# Nanobody swaps against a DUF4142 domain-containing protein

The target, a DUF4142 domain-containing protein from Gemmataceae: MFRTTKLFASVALIAIALGARADDKPAADQPFDDATFVKKAAIGGMYEVQVGKAVAPQAKNDDVKKFAEKMVKDHTTANEELKAAALSAGIPVPTKLDDKHQQKFESFKSYKGTNLDQDYVKDMVKDHEEDVALFTRASKEAKDAAIKNFATKTLPTLQKHLEMVKKLDK

The starting nanobody (VHH): DVQLVESGGGVVQPGGSLRLSCVASGYTFGIQATGWYRQAPGKEREKVAHIINDGRTFYADSAKGRFTISRDESKNTVYLQMNSLRPEDTAAYYCRALTSDPFGSYWGQGTLVTVSS

Predicted structure:
């Protein structure tokens, strides 16, 4: 039975284009996936620890310094809890930042801007808004019980972090 | 590249015991957890037990109190000791490694356990 490969080559261009265009979808249109949550939460949590360690000794405002120190403490704890939940669920955990977070971390580590405290605070507001949205969805939609319980337990801490850092955003 | 080879399956009477072995080879430094899964005919594959890299263990309800997962790091081997076996434990048993480098997981080819009179 012969398939018309040249006609499929035209359809394949459409299929390739669909595949190439699928790399940046709005979060609300995608089904929830436990593994995707683990990946995003692990990378975000590692980033918040690494950036907090870099910013705390450089911060000029004492409240910003204390917030950065709290990020290191609280997210170190959450990262260990995530690892246990994910691995018990059969989900591997990334151990390296992605390119986006690595570049942001390096910009804080070797800071060359004009106002470290403000740049850190604005980044942490955006970062924790994303965390709260991600964990809110996971607390409702995660399929694995350990993942859902981790998200539910951790969400109030992230909401408190967001509240704290918004007060520093001026 | 991680390769996993299971062994120790066989036929056993109800109430009997078996010890499954999973030997890992290749690039094993990235293994975060090793687990046992099983699939009975006509059923979905299910988790049985996991051991994670810090030594903590996790069990499915069906395995608690009867099965023990353990690891011998010097041999790159994870064991599943199965005691008080029941006919409903009859399944193909698969070893799975969760890895950080390369990121993902690897499966063994499985070993068959049959519990029958």
């Amino acid at each position: 039975m012969f398939r018309t490969t040249k006609l499929f080559a035209s359809v394949a261009l459409i299929a390739i284009a669909l595949g190439a265009r699928a790399d940046d979808k709005p979060a609300a249109d995608q089904p929830f996936d436990d593994a995707t949550f683990v990946k995003k939460a692990a990378i975000g949590g590692m980033y918040e620890v690494q950036v907090g360690k870099a910013v705390a000794p450089q911060a000029k405002n004492d409240d910003v310094k204390k917030f950065a120190e709290k990020m290191v403490k609280d997210h170190t704890t959450a990262n260990e809890e995530l690892k246990a939940a994910a691995l018990s669920a059969g989900i591997p955990v990334p151990t390296k930042l992605d390119d986006k977070h690595q570049q942001k971390f390096e910009s804080f580590k070797s800071y060359k801007g004009t106002n470290l405290d403000q740049d850190y605070v604005k980044d942490m507001v955006k970062d924790h808004e994303e965390d709260v949205a991600l964990f809110t969805r996971a607390s409702k939609e995660a399929k694995d019980a350990a993942i859902k319980n981790f998200a539910t337990k951790t969400l109030p801490t992230l909401q408190k972090h967001l509240e704290m850092v918004k007060k520093l955003d001026k | 590249d991680v390769q996993l080879v299971e062994s120790g399956g066989g036929v056993v009477q109800p109430g009997g015991s078996l010890r499954l072995s999973c030997v890992a080879s290749g690039y094993t430094f990235g293994i975060q957890a090793t687990g046992w899964y099983r699939q009975a005919p006509g059923k979905e594959r299910e988790k049985v037990a996991h051991i994670i890299n810090d030594g903590r263990t996790f069990y499915a309800d069906s395995a608690k109190g009867r099965f023990t997962i353990s690891r011998d790091e010097s041999k790159n081997t994870v064991y599943l000791q199965m005691n008080s076996l029941r006919p409903e434990d009859t399944a193909a048993y698969y070893c799975r490694a969760l890895t950080s480098d390369p990121f993902g997981s690897y499966w063994g080819q499985g070993t068959l356990v049959t519990v029958s009179s």

The site centered on a target helix ending at L87–A89 and the loop after it, G90–K96. Binder Q32, A33, I52 and L98 gathered around target L87, binder F58 rested on target S88, and binder F103 covered target P92–P94.

All structures and binding effects here were computed, and however plausible, none was measured. Numbering is sequential along each chain rather than by an antibody scheme. Every swap was made in the binder, on the best design so far, called the template.

## CDR1, CDR2 and CDR3 around the target loop

In trial 1, I31T/T34Y/H50L/S100G came out ahead in the prediction and became the template. The pose shifted: the backbone of binder G100 hydrogen-bonded to target T95, which serine had only grazed, and binder D101 gained packing and a salt bridge with target K96. Binder A33 and L98 stopped packing against target L87, and binder K47 lost its salt bridge to target D144. Binder position 50 still only brushed the helix end, while 31 and 34 made no steady contact. Glycine's flexibility may have helped, but no swap was tested alone.

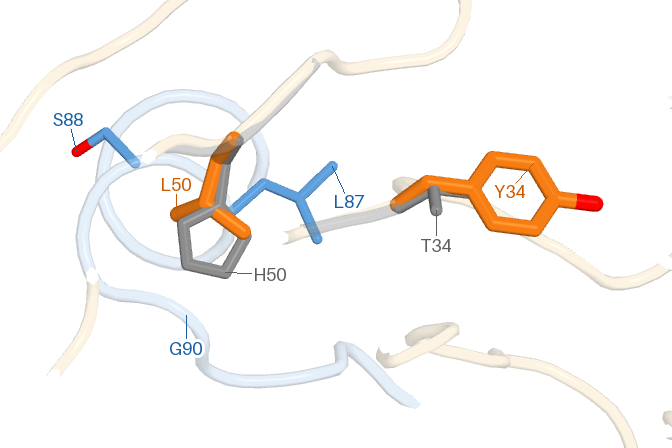
H50L and T34Y with target L87, S88 and G90, the old binder laid onto the new pose (old side chains gray, new ones orange, target residues blue). Dashes in these pictures mark polar contacts in a single prediction; the discussion ignores those that don't recur across predictions.

Trial 2, A33F, was computed to be strongly unfavorable. The alanine had no steady target contact, and the variant could not be placed reliably. A phenyl ring may have been too large for the space.

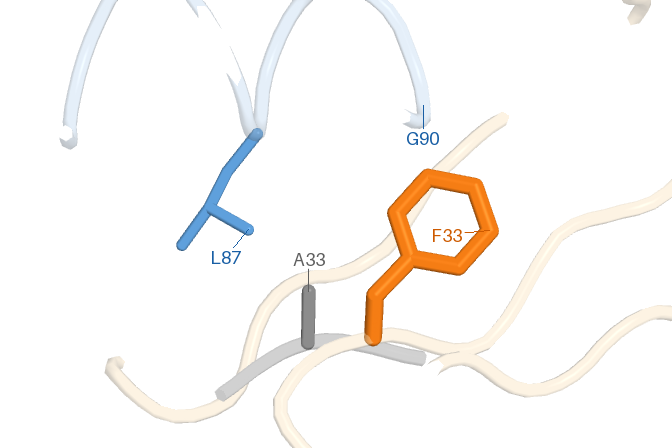
A33F with target L87 and G90.

## CDR3 along target P92–K96

With F103G in trial 3, predicted affinity fell. The ring had lain against target K39, P92, V93 and P94, and glycine kept none of this. Binder L98 also lost target P92, and binder G100 its bond to target T95. Aromatic rings pack well against prolines, so this one probably steadied CDR3.

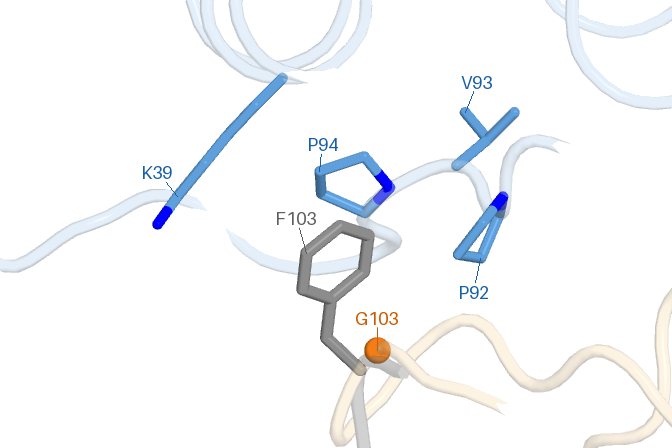
F103G with target K39, P92, V93 and P94.

Trial 4, D101E, left predicted affinity about level and was not kept. Glutamate preserved the salt bridge to target K96 without aspartate's packing, suggesting that charge mattered more than length.

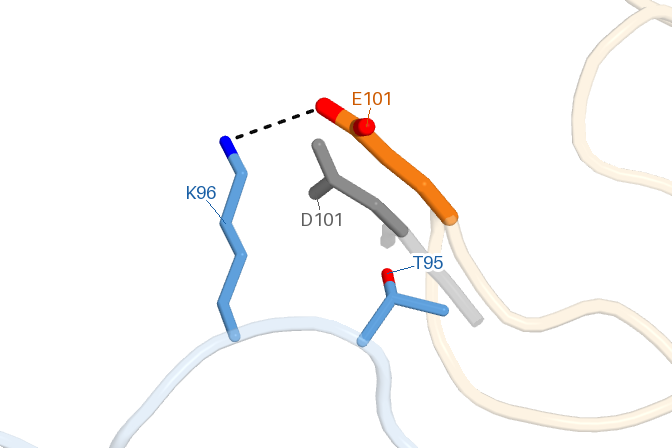
D101E with target T95 and K96.

G104L, in trial 5, underperformed badly in silico. Glycine had skimmed target P92, whereas leucine found no steady contact. In the shifted pose binder P102 met target P94, but binder G100 and D101 lost their links to target T95 and K96. The loop may have needed glycine's small size or backbone freedom.

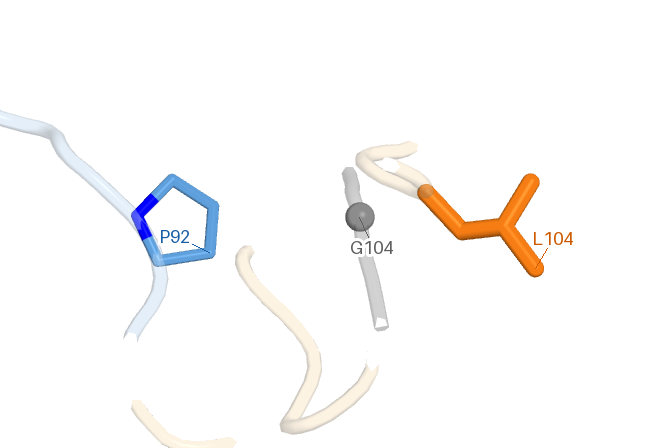
G104L with target P92.

## CDR2 and its neighbors at the helix end

Trial 6, R56G, came out about even in the prediction, so the template stayed. Arginine had only brushed target A84, and glycine made no steady contact. A backbone-to-backbone hydrogen bond appeared between binder G100 and target T95 without a clear benefit.

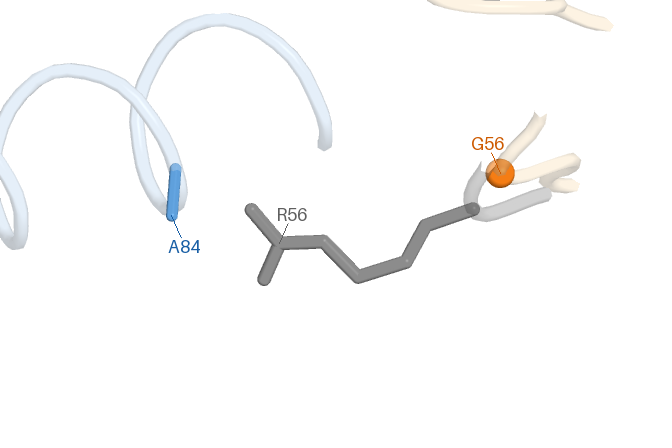
R56G with target A84.

In trial 7, L50R/F103M came out behind in the prediction. Where leucine had made glancing contact, arginine packed against target S88 and hydrogen-bonded to the backbone of target L87 and S88. Binder K47 also bonded to the backbone of target A89. Methionine kept the ring's partners except target V93, and binder G100 lost its bond to target T95. The CDR3 losses may have outweighed the new bonds.

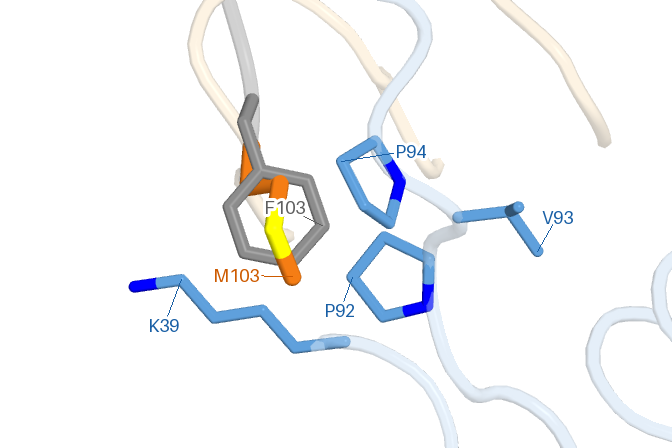
F103M with target K39, P92, V93 and P94.

For A33K/F58Y in trial 8, predicted affinity fell sharply. No dependable pose emerged, leaving the fate of binder F58's contact with target S88 unknown. The result resembled A33F and fitted crowding at binder position 33, though this pair could not separate the causes.

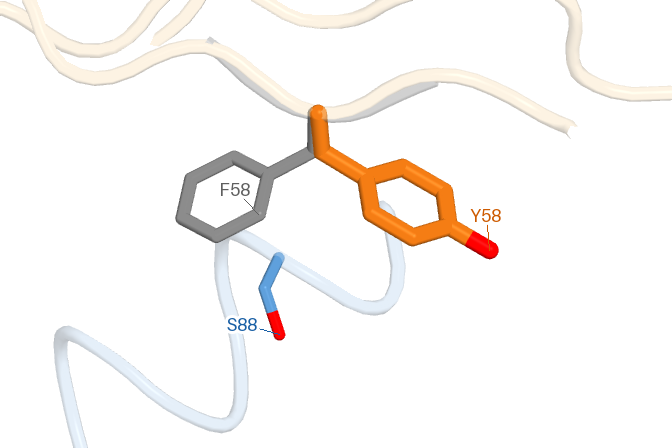
F58Y with target S88, the variant laid onto the template's pose.

Trial 9, I52L/G100Q, was computed to be highly unfavorable. Leucine retained the packing against target L87. Glutamine lay against target T95 without glycine's backbone bond, while binder D101 lost target K96 and binder F103 lost target K39. The losses clustered in CDR3, which hinted at the glutamine without isolating it.

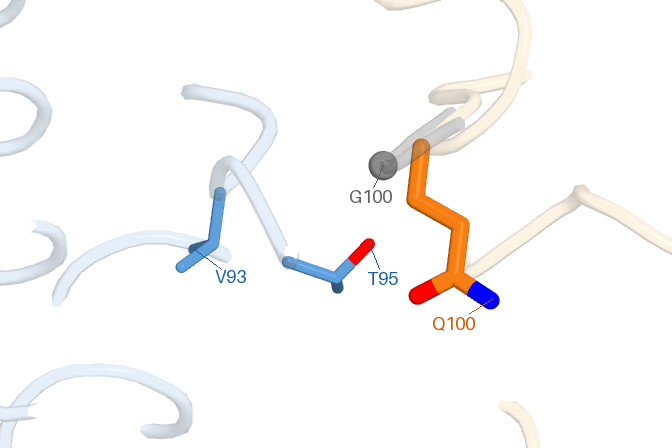
G100Q with target V93 and T95.

## The base of CDR3

In trial 10, L98V/T99I came out far behind in the prediction. The shorter valine held target P92 but no longer reached target G90, and isoleucine, like threonine, only grazed that proline. Binder G100 lost its bond to target T95. Either swap could have altered how the loop sat.

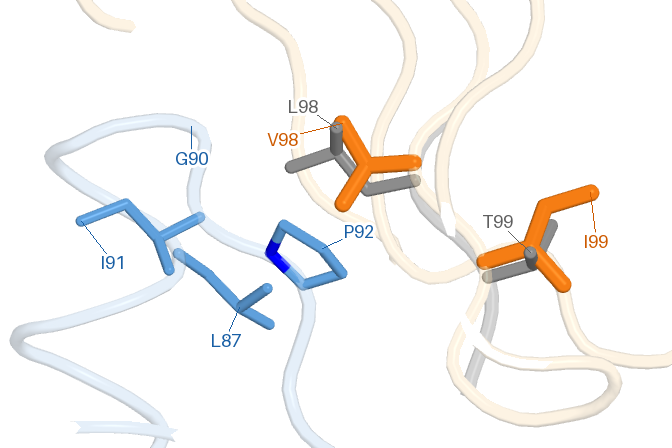
L98V and T99I with target L87, G90, I91 and P92.

Trial 11, R96V, outperformed the template in silico and replaced it. Arginine's hydrogen bond to the backbone of target G90 disappeared, and valine made no steady contact. Binder L98 regained target L87, while binder D101 lost its packing against target K96 but kept the salt bridge. Removing a long, charged side chain may have let the nearby nonpolar surfaces settle together.

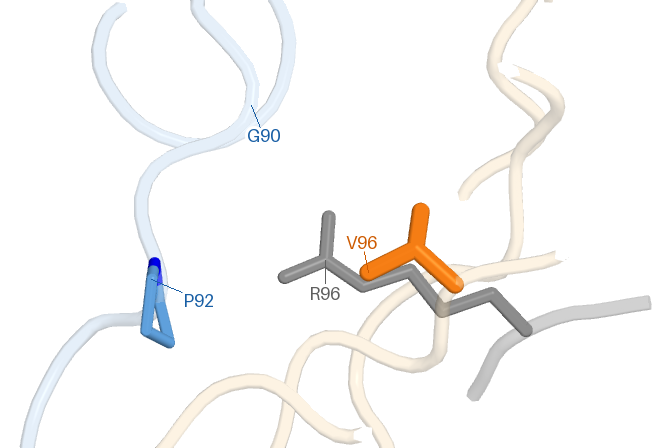
R96V with target G90 and P92.

## CDR1 and the contacts around target L87–P94

F29S, in trial 12, was computed to be roughly neutral and was set aside. Neither side chain had a steady contact with the target.

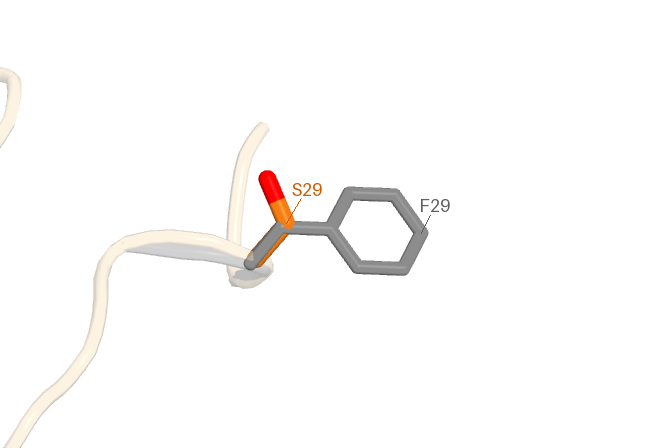
F29S, with no target residue close enough to draw.

Trial 13, F58L/G100A/F103Y/Y106P, underperformed severely in silico and gave no trustworthy pose. It altered the binder residues meeting target S88, T95 and the P92–P94 patch all at once, and added a backbone-restricting proline. No single swap could be blamed.

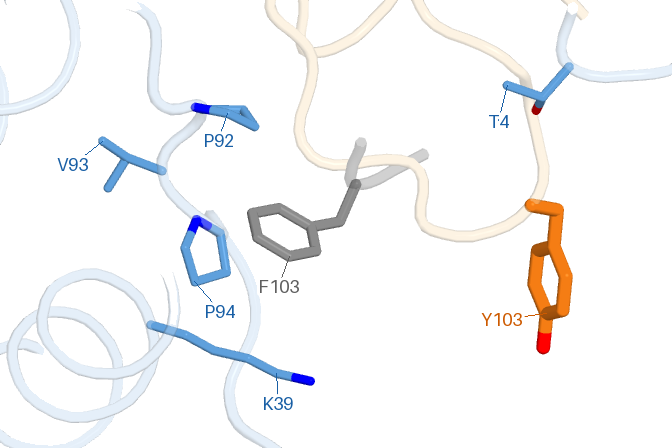
F103Y with target T4, K39, P92, V93 and P94, the variant laid onto the template's pose.

With L98N in trial 14, predicted affinity fell steeply. Leucine had nestled against target L87, G90 and P92, and the variant had no reliable placement. A polar amide probably suited this largely nonpolar surface poorly, since burying it costs hydrogen bonds to water.

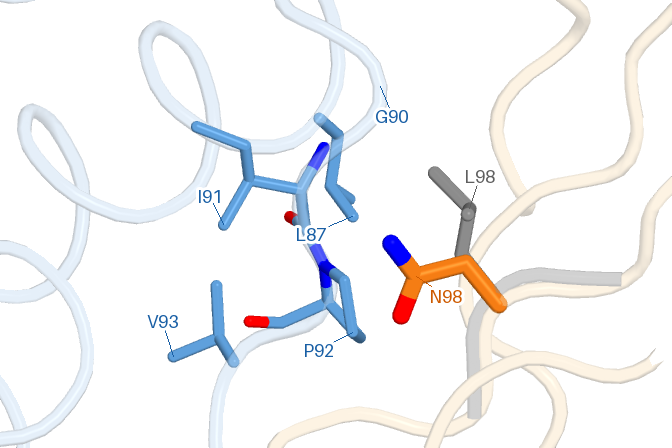
L98N with target L87 and G90–V93, the variant laid onto the template's pose.

In trial 15, A33G/R56K was computed to be favorable and was carried forward. Alanine's faint contact with target L87 and arginine's with target A84 both vanished. As the pose shifted, binder L50 packed against target G90, binder G100 added a backbone-to-backbone bond with target T95, and binder D101 again lay against target K96. Extra room at binder position 33 would fit the poor results with larger residues there, but a contribution from lysine was not excluded.

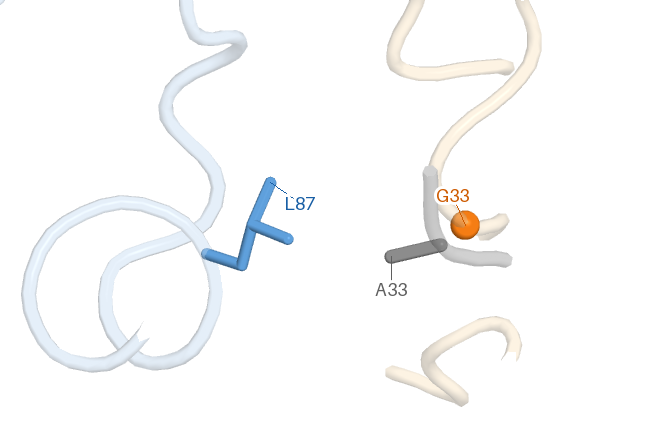
A33G with target L87.

Trial 16, Q32E/D54N/F58Y/S105E, came out far behind in the prediction, with no credible pose. Binder Q32 had packed against target L87 and hydrogen-bonded to the backbone of target V93. Glutamate lacks glutamine's donor group, which offered one possible cause among the four swaps.

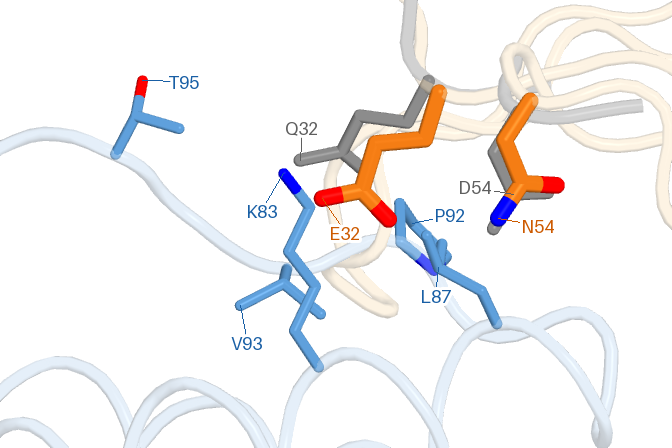
Q32E and D54N with target K83, L87, P92, V93 and T95, the variant laid onto the template's pose.

## CDR3 beside the target's N-terminal segment

Y106E, in trial 17, underperformed by a wide margin in silico. Tyrosine had only skimmed target T5 and K6, and glutamate made no steady contact, yet the pose moved and binder G100 lost its bonds to target T95. The tyrosine may have supported the shape of CDR3.

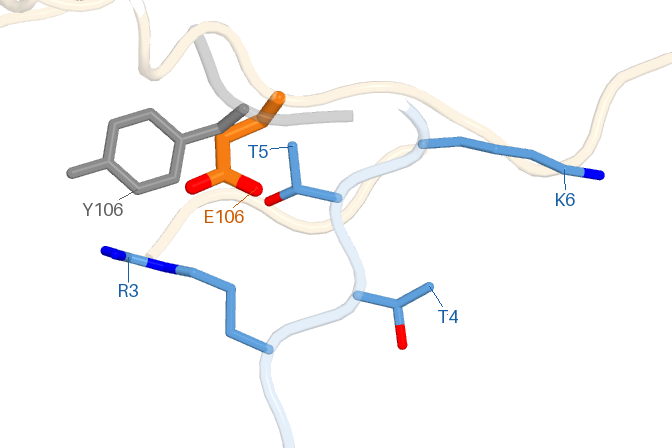
Y106E with target R3, T4, T5 and K6.

Trial 18, F58Y/S105A, left predicted affinity essentially unchanged and was not adopted. Despite a shifted pose, tyrosine rested on target S88 as phenylalanine had. Alanine kept serine's light touch on target P92 but not on target K6 and L7. This suggested that F58Y alone did not explain trials 8 and 16.

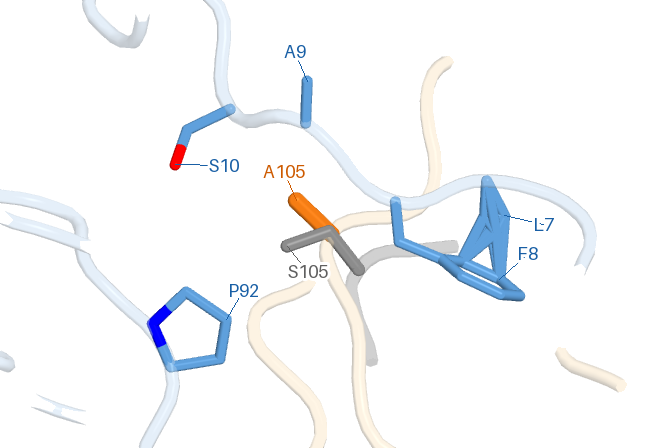
S105A with target L7, F8, A9, S10 and P92.

## The whole interface

The best design was the template from trial 15, carrying I31T/A33G/T34Y/H50L/R56K/R96V/S100G. It came out far ahead of the start in the prediction, with a confidently modelled interface.

Its sequence: DVQLVESGGGVVQPGGSLRLSCVASGYTFGTQGYGWYRQAPGKEREKVALIINDGKTFYADSAKGRFTISRDESKNTVYLQMNSLRPEDTAAYYCVALTGDPFGSYWGQGTLVTVSS

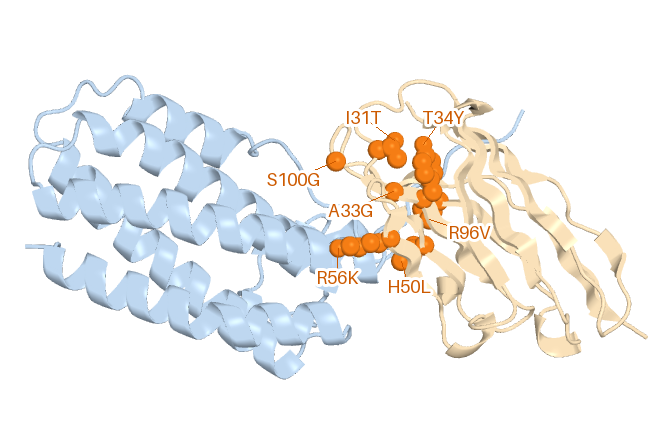
The final complex, target pale blue and binder pale orange, with side chains that differ from the start as orange spheres.

The predictions favored a binder whose CDR3 followed the target loop closely: leucine at 98 against target G90 and P92, phenylalanine at 103 over target K39 and P92–P94, and an acidic residue at 101 facing target K96. Binder G100 bonded to target T95 through its backbone, a link lost in many of the poorer variants. At the helix end, binder Q32 and I52 met target L87, with the glutamine also bonding to the backbone of target V93. Binder L50 covered target G90, and target S88 took a backbone hydrogen bond from binder K47 and packing from phenylalanine or tyrosine at binder position 58.

Elsewhere in the binder, the predictions favored valine over arginine at 96, a very small residue at 33 and glycine at 104. They argued against bulk at 33 or 104, a polar residue at 98, removal of the ring at 103 and glutamate in place of Y106.